Biochemist: Which surface of this bacterial acylphosphatase does the antibody Fv cover? These are the sequences.

Target: MDGSTRFLVSGKVQGVCFRAATRDEALRLGLRGHARNLPDGRVEVLAAGDSALIDRLAAWLRHGPPHARVDRVARSPADPGEAGADFSIG

Starting Fv: VH: QVQLVQSGAEVKKPGASVKVSCKAFGYTSTATFMHWVRQAPGQGLEWVGWILIKFGKTNYAQKFQGRVTMTRDTSISTAYMELSRLRSDDTAVYYCARQSRGYPTLAIWGQGTMVTVSS VL: DIQMTQSPSSVSASVGDRVTIACRASESIMKLLNWYQQRPGKAPQLLIYAASRLQSGVPSRFSGSGSGTDFTLTINSLQPEDFATYYCQQVYTYSYTFGGGTKLEIK

Structural biologist: Mainly two helices and their neighbouring loops. Every structure and outcome here is predicted, and none is measured. Numbering runs sequentially along each chain, without an antibody scheme. Binder residues carry VH or VL, and the others are the target's.

On one helix, R28 hydrogen-bonds to VL Y96 and the backbone of VL V91, Y92 and T93, while its own backbone bonds to VH Q99. VH F33, L52, F55 and K57 cover the stretch from R23 to R28. On the other helix, L53 and R56 meet CDR-L1, VL Y92 and VH Y103, and nearby D50 forms a salt bridge with VL R53. Each design is compared with the reference, the best one so far.

Biochemist: What does VH L52F/VL Y96E do?

Structural biologist: It is expected to make little difference, so the starting Fv stays the reference. In CDR-H2, VH F52 loses the leucine's packing on D24 and L27, and VL E96 only grazes R28. VH F55 also leaves R23, but new packing around D50, L53 and D55 may compensate.

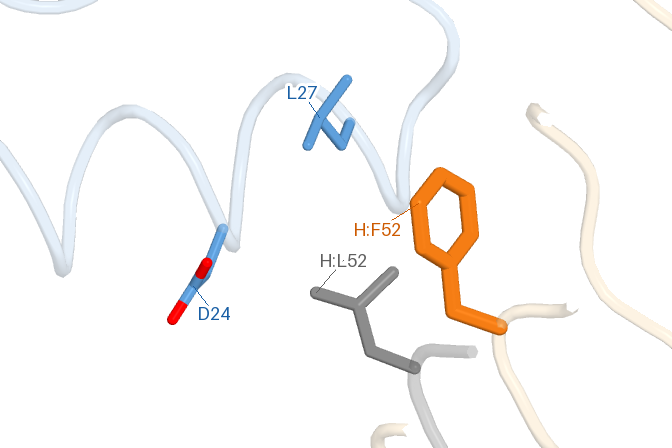
VH L52F near target D24 and L27, with the old side chain gray, the new one orange and target residues blue. Throughout, dashed lines are the polar contacts of just the one model drawn; some don't hold up in repeat predictions, and the text doesn't count them.

Biochemist: And VL Y94Q/Y96R, in CDR-L3?

Structural biologist: That is expected to hurt badly. VL Y94 lies against E25 and hydrogen-bonds to W60, whereas the glutamine rests on R28. VL R96 bonds to the backbone of R28 but brings two positive charges together, a plausible cost that this pair doesn't isolate.

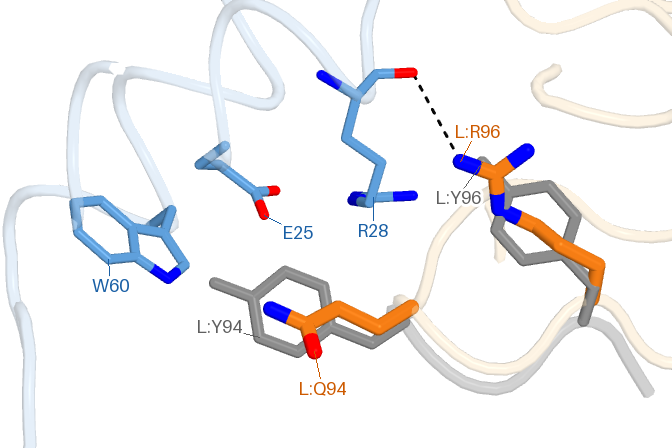
VL Y94Q/Y96R with target E25, R28 and W60.

Biochemist: How does VH Y103I/VL Y92W fare?

Structural biologist: The pair is expected to hurt. In CDR-H3, VH I103 keeps the contact with L53 and adds D50. VL W92 preserves the backbone bonds to R28 and R56 and still lies against R56. VL M30 slips off R56, but the contacts offer little explanation otherwise.

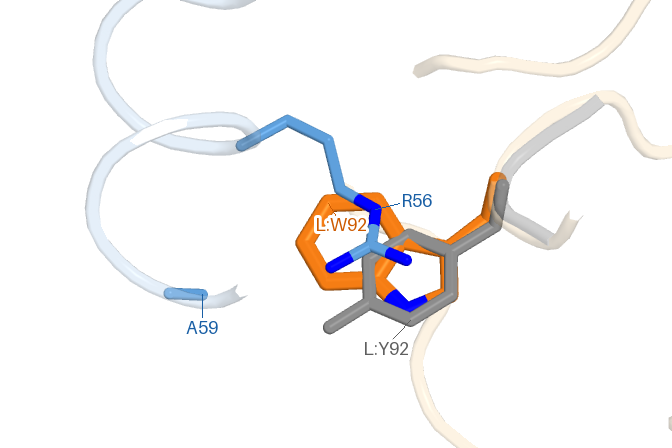
VL Y92W beside target R56 and A59.

Biochemist: What about VH Q99M/VL L32I?

Structural biologist: It is expected to hurt a great deal, and no reliable pose emerges. Methionine lacks the amide with which VH Q99 can bond to the R28 backbone. In CDR-L1, isoleucine branches earlier than leucine and may fit differently against L53 and R56. Either could be responsible.

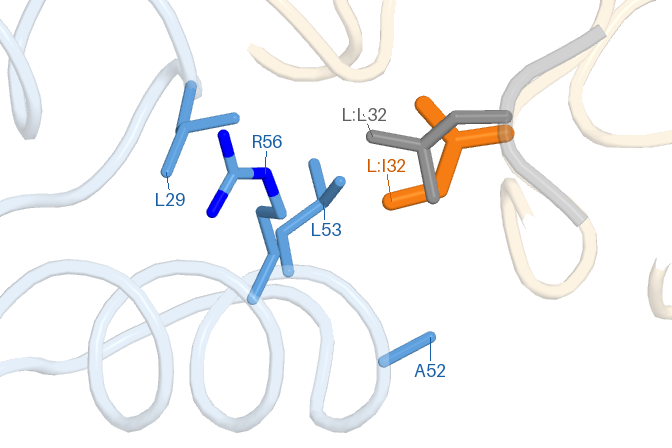
VL L32I among target L29, A52, L53 and R56.

Biochemist: Suppose the design carries VH F55E/VL Y92T.

Structural biologist: Those substitutions are expected to hurt severely, leaving the binder's placement uncertain. In the reference, VH F55 lies against R23 and VL Y92 against R56. Aromatic rings give arginine a broad surface to rest on, which glutamate and threonine probably can't replace, despite glutamate's complementary charge.

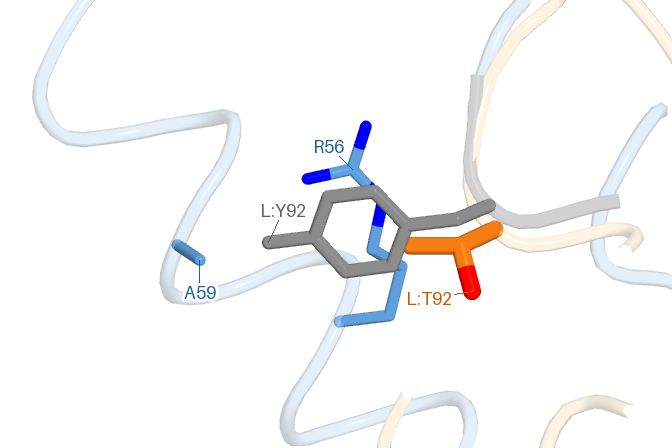
VL Y92T next to target R56 and A59.

Biochemist: What happens with VL L32P/Y96D?

Structural biologist: This design is expected to hurt. VL P32 keeps L53 but loses R56. VL D96, though negative, makes no lasting contact with R28, perhaps because it is too short, and the backbone bond from VL V91 to R28 goes too. VH R101 gains bonds to A85 and D86, apparently without making up the loss.

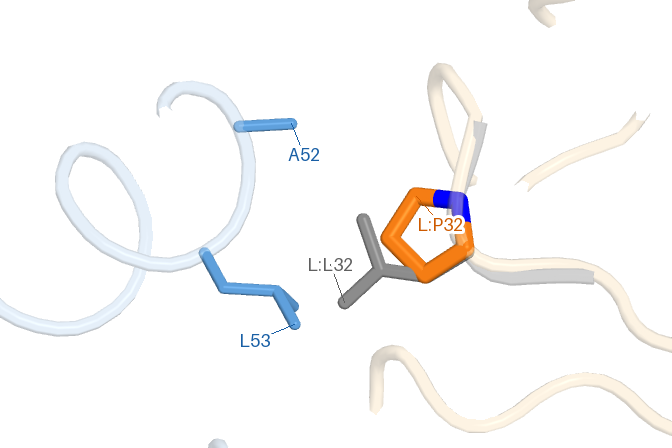
VL L32P with target A52 and L53, the old binder overlaid on the new pose.

Biochemist: And VH Q99R alone?

Structural biologist: Arginine at this CDR-H3 position is expected to hurt. The hydrogen bond moves from the backbone of R28 to that of L29. Although packing appears elsewhere, VH L52 leaves D24 and VL L32 leaves L53, suggesting that the longer side chain shifts how the Fv sits.

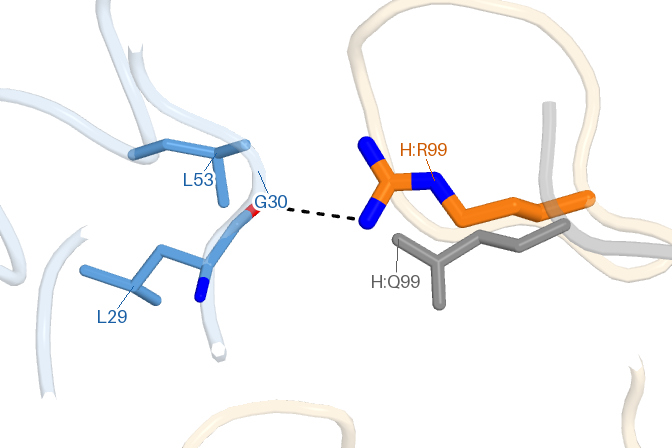
VH Q99R with target L29, G30 and L53, the old binder overlaid on the new pose.

Biochemist: What comes of VH L52D/P104A?

Structural biologist: The two are expected to hurt substantially, and the pose is too uncertain to read new contacts from. In the reference, VH L52 rests against D24 and L27, so aspartate would remove hydrophobic packing and could repel D24. VH P104 only brushes R28 and L53, but alanine might loosen CDR-H3. The pair doesn't separate these effects.

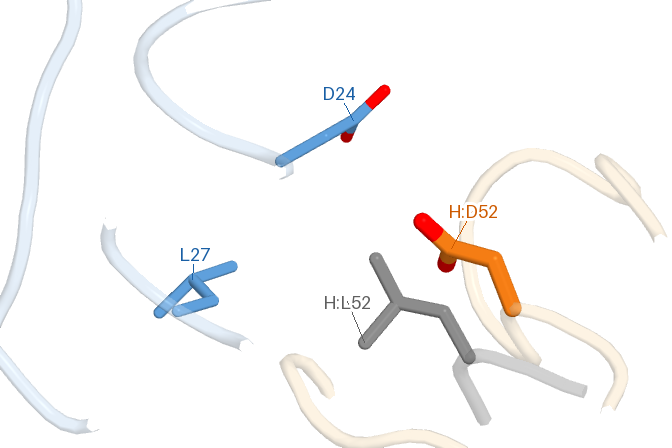
VH L52D near target D24 and L27.

Biochemist: What does VH F33M do in CDR-H1?

Structural biologist: By itself, it is expected to hurt greatly. The phenylalanine covers L27 and R28, while methionine finds no stable contact. VH L52 loses D24, VH F55 loses R23, and VH Q99 loses its bond to R28. The rigid ring seems to seat this whole side of the interface.

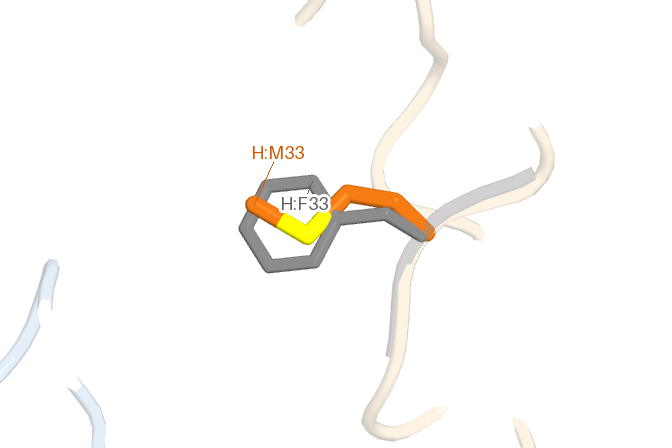
VH F33M, the old binder overlaid on the new pose, with no target residue near enough to draw.

Biochemist: How about VH G102Y/P104M, in CDR-H3?

Structural biologist: It is expected to help, and becomes the reference. VH P104 hardly reaches R28 and L53, whereas methionine settles against R28 and L29. VH G102 skims L29 and G30, and its replacement has no persistent contact. Between them, VH Y103 now packs against D50 and hydrogen-bonds to it. The loop may sit better, but neither substitution can be credited alone.

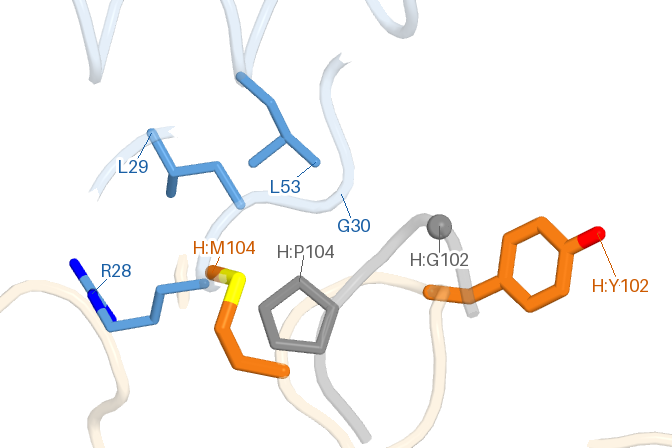
VH G102Y/P104M with target R28, L29, G30 and L53.

Biochemist: What follows from VH K57H/M104Y?

Structural biologist: Together they are expected to hurt sharply, and the predicted pose is unreliable. Histidine, mostly neutral, is unlikely to keep the salt bridge from VH K57 to D24. Tyrosine may also be too bulky where VH M104 meets R28 and L29.

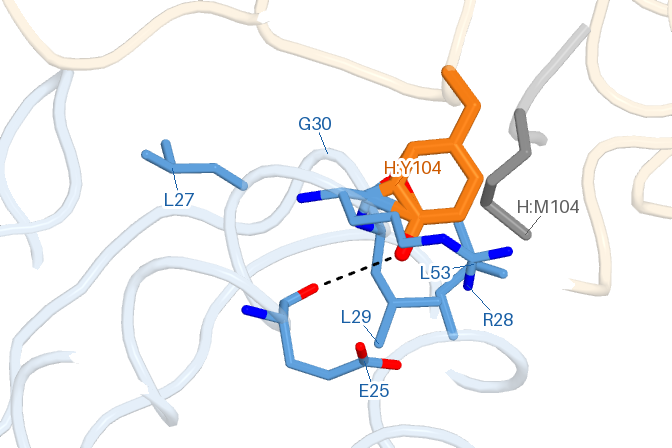
VH M104Y with target E25, L27, R28, L29, G30 and L53.

Biochemist: And VH F55W/VL Y96E?

Structural biologist: That combination is expected to hurt a lot, which the contacts don't readily explain. VH W55 keeps R23 and adds L27, and VL E96 trades the tyrosine's hydrogen bond and packing for a salt bridge with R28. VL M30 loses R56. Since VL Y96E also appears in an earlier design that comes out level, I can't simply blame the glutamate.

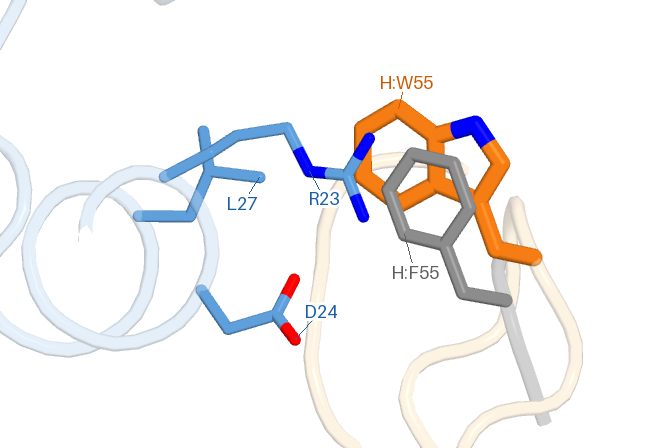
VH F55W beside target R23, D24 and L27.

Biochemist: Where does VL V91P/Y94R land?

Structural biologist: The pair is expected to help, and both substitutions carry forward. VL P91 keeps the backbone bond to R28, and proline may steady CDR-L3 around it. VL Y94, which in this reference bonds to E25 and lies against E25 and R28, gives way to an arginine that only skims them. VH M104 gains L53, while VL M30 loses R56 and VH K57 nears the like-charged R23. The source of the gain is unclear.

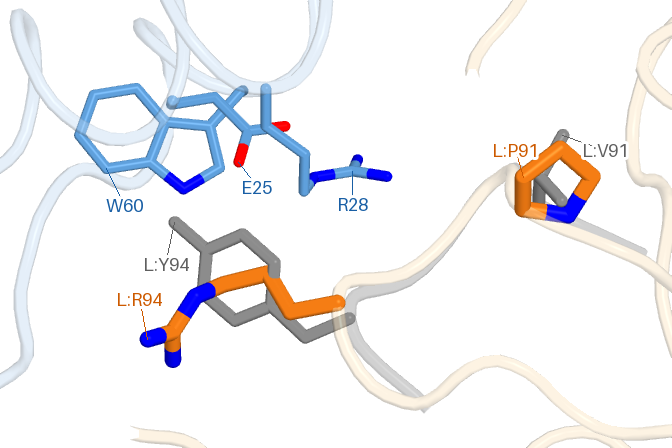
VL V91P/Y94R with target E25, R28 and W60.

Biochemist: What is the effect of VL T93S?

Structural biologist: It is expected to be about neutral, so the reference keeps threonine. This CDR-L3 position bonds to R28 through its backbone, and serine does the same. The threonine's methyl group seems to matter little.

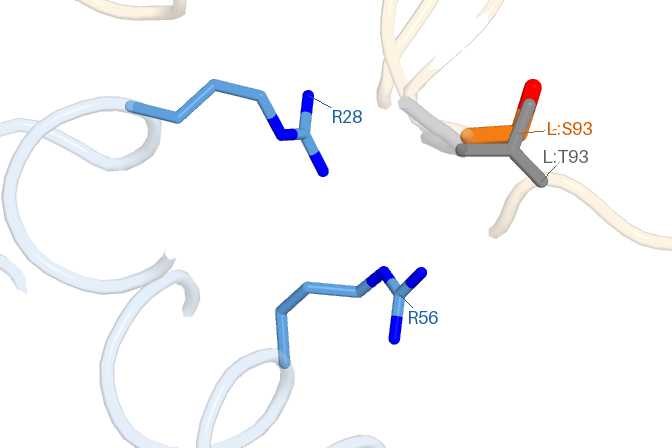
VL T93S near target R28 and R56.

Biochemist: And VH M104P, which restores the starting residue?

Structural biologist: Proline is expected to help here, giving a new reference. It keeps L29 and L53 but gives up R28, which VH W50 now contacts. VH K54 gains a salt bridge with D86 and VH R101 bonds to the A85 backbone, though VH Y103 loses its hydrogen bond to D50. This hints that VH G102Y drives the gain of the earlier pair, but the VL background now differs too.

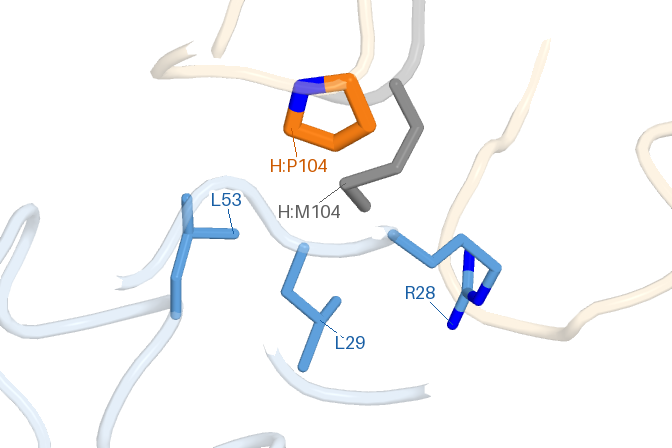
VH M104P with target R28, L29 and L53.

Biochemist: How does VH Q99W/Y103L compare?

Structural biologist: It is expected to hurt heavily. VH W99 loses the bond to the R28 backbone and hardly reaches L27 or R28. VH L103 makes only glancing contacts where tyrosine rests on D50 and L53. The salt bridge from VH K54 to D86 also disappears. Hydrophobic bulk seems a poor replacement for the fit of CDR-H3.

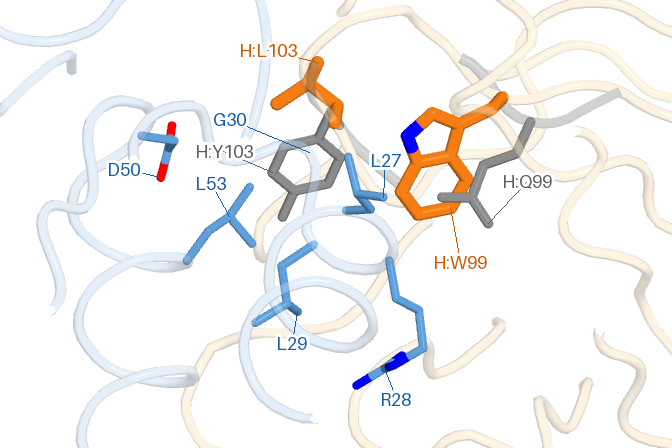
VH Q99W/Y103L with target L27, R28, L29, G30, D50 and L53.

Biochemist: What about VH K57Y/VL Y92R?

Structural biologist: This design is expected to hurt badly, with no dependable pose to inspect. Tyrosine removes the charge that pairs VH K57 with D24, and VL R92 would put a positive charge where a ring lies against R56. Both are plausible costs.

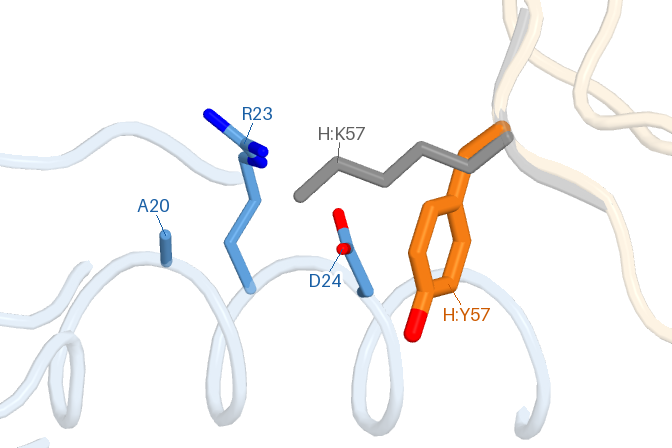
VH K57Y with target A20, R23 and D24, the variant overlaid on the reference pose.

Biochemist: Which design ranks best overall?

Structural biologist: The one carrying VH G102Y and VL V91P/Y94R, with VH P104 as at the start. It is predicted to be a far better binder than the starting Fv. In its modelled complex, VH Y102 rests on R32 and VL R94 on R28.

Its sequence is: VH: QVQLVQSGAEVKKPGASVKVSCKAFGYTSTATFMHWVRQAPGQGLEWVGWILIKFGKTNYAQKFQGRVTMTRDTSISTAYMELSRLRSDDTAVYYCARQSRYYPTLAIWGQGTMVTVSS VL: DIQMTQSPSSVSASVGDRVTIACRASESIMKLLNWYQQRPGKAPQLLIYAASRLQSGVPSRFSGSGSGTDFTLTINSLQPEDFATYYCQQPYTRSYTFGGGTKLEIK

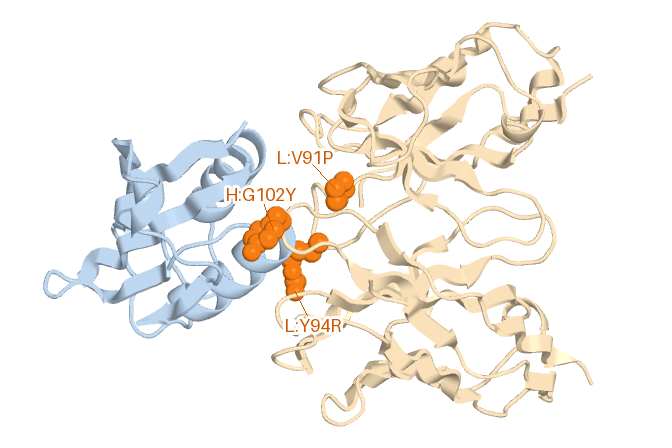
The whole final complex, with the target pale blue, the binder pale orange and side chains that differ from the start as orange spheres.

Biochemist: So what does this target want from a binder?

Structural biologist: The predictions favor enclosing R28, with backbone hydrogen bonds from VL positions 91 to 93, a ring at VH F33, and VH Q99 bonding to its backbone. Single substitutions support those two VH residues. They also favor proline over methionine at VH 104, at least in the improved background, and accept serine or threonine at VL 93.

The remaining evidence comes from pairs, so it is less certain. It favors VH Y102, VL P91 with VL R94, a positive VH K57 opposite D24, and leucine at VL 32 against L53 and R56. It also favors keeping the rings of VH F55, VL Y92 and VL Y96 against the target's arginines, and VH Y103 over D50 and L53.

Designs tend to fare worse when they shrink or enlarge those rings, place arginine at VL 92 or 96, put aspartate at VH 52 beside D24, or replace VH Q99. An added salt bridge or extra packing is no guarantee of better predicted binding.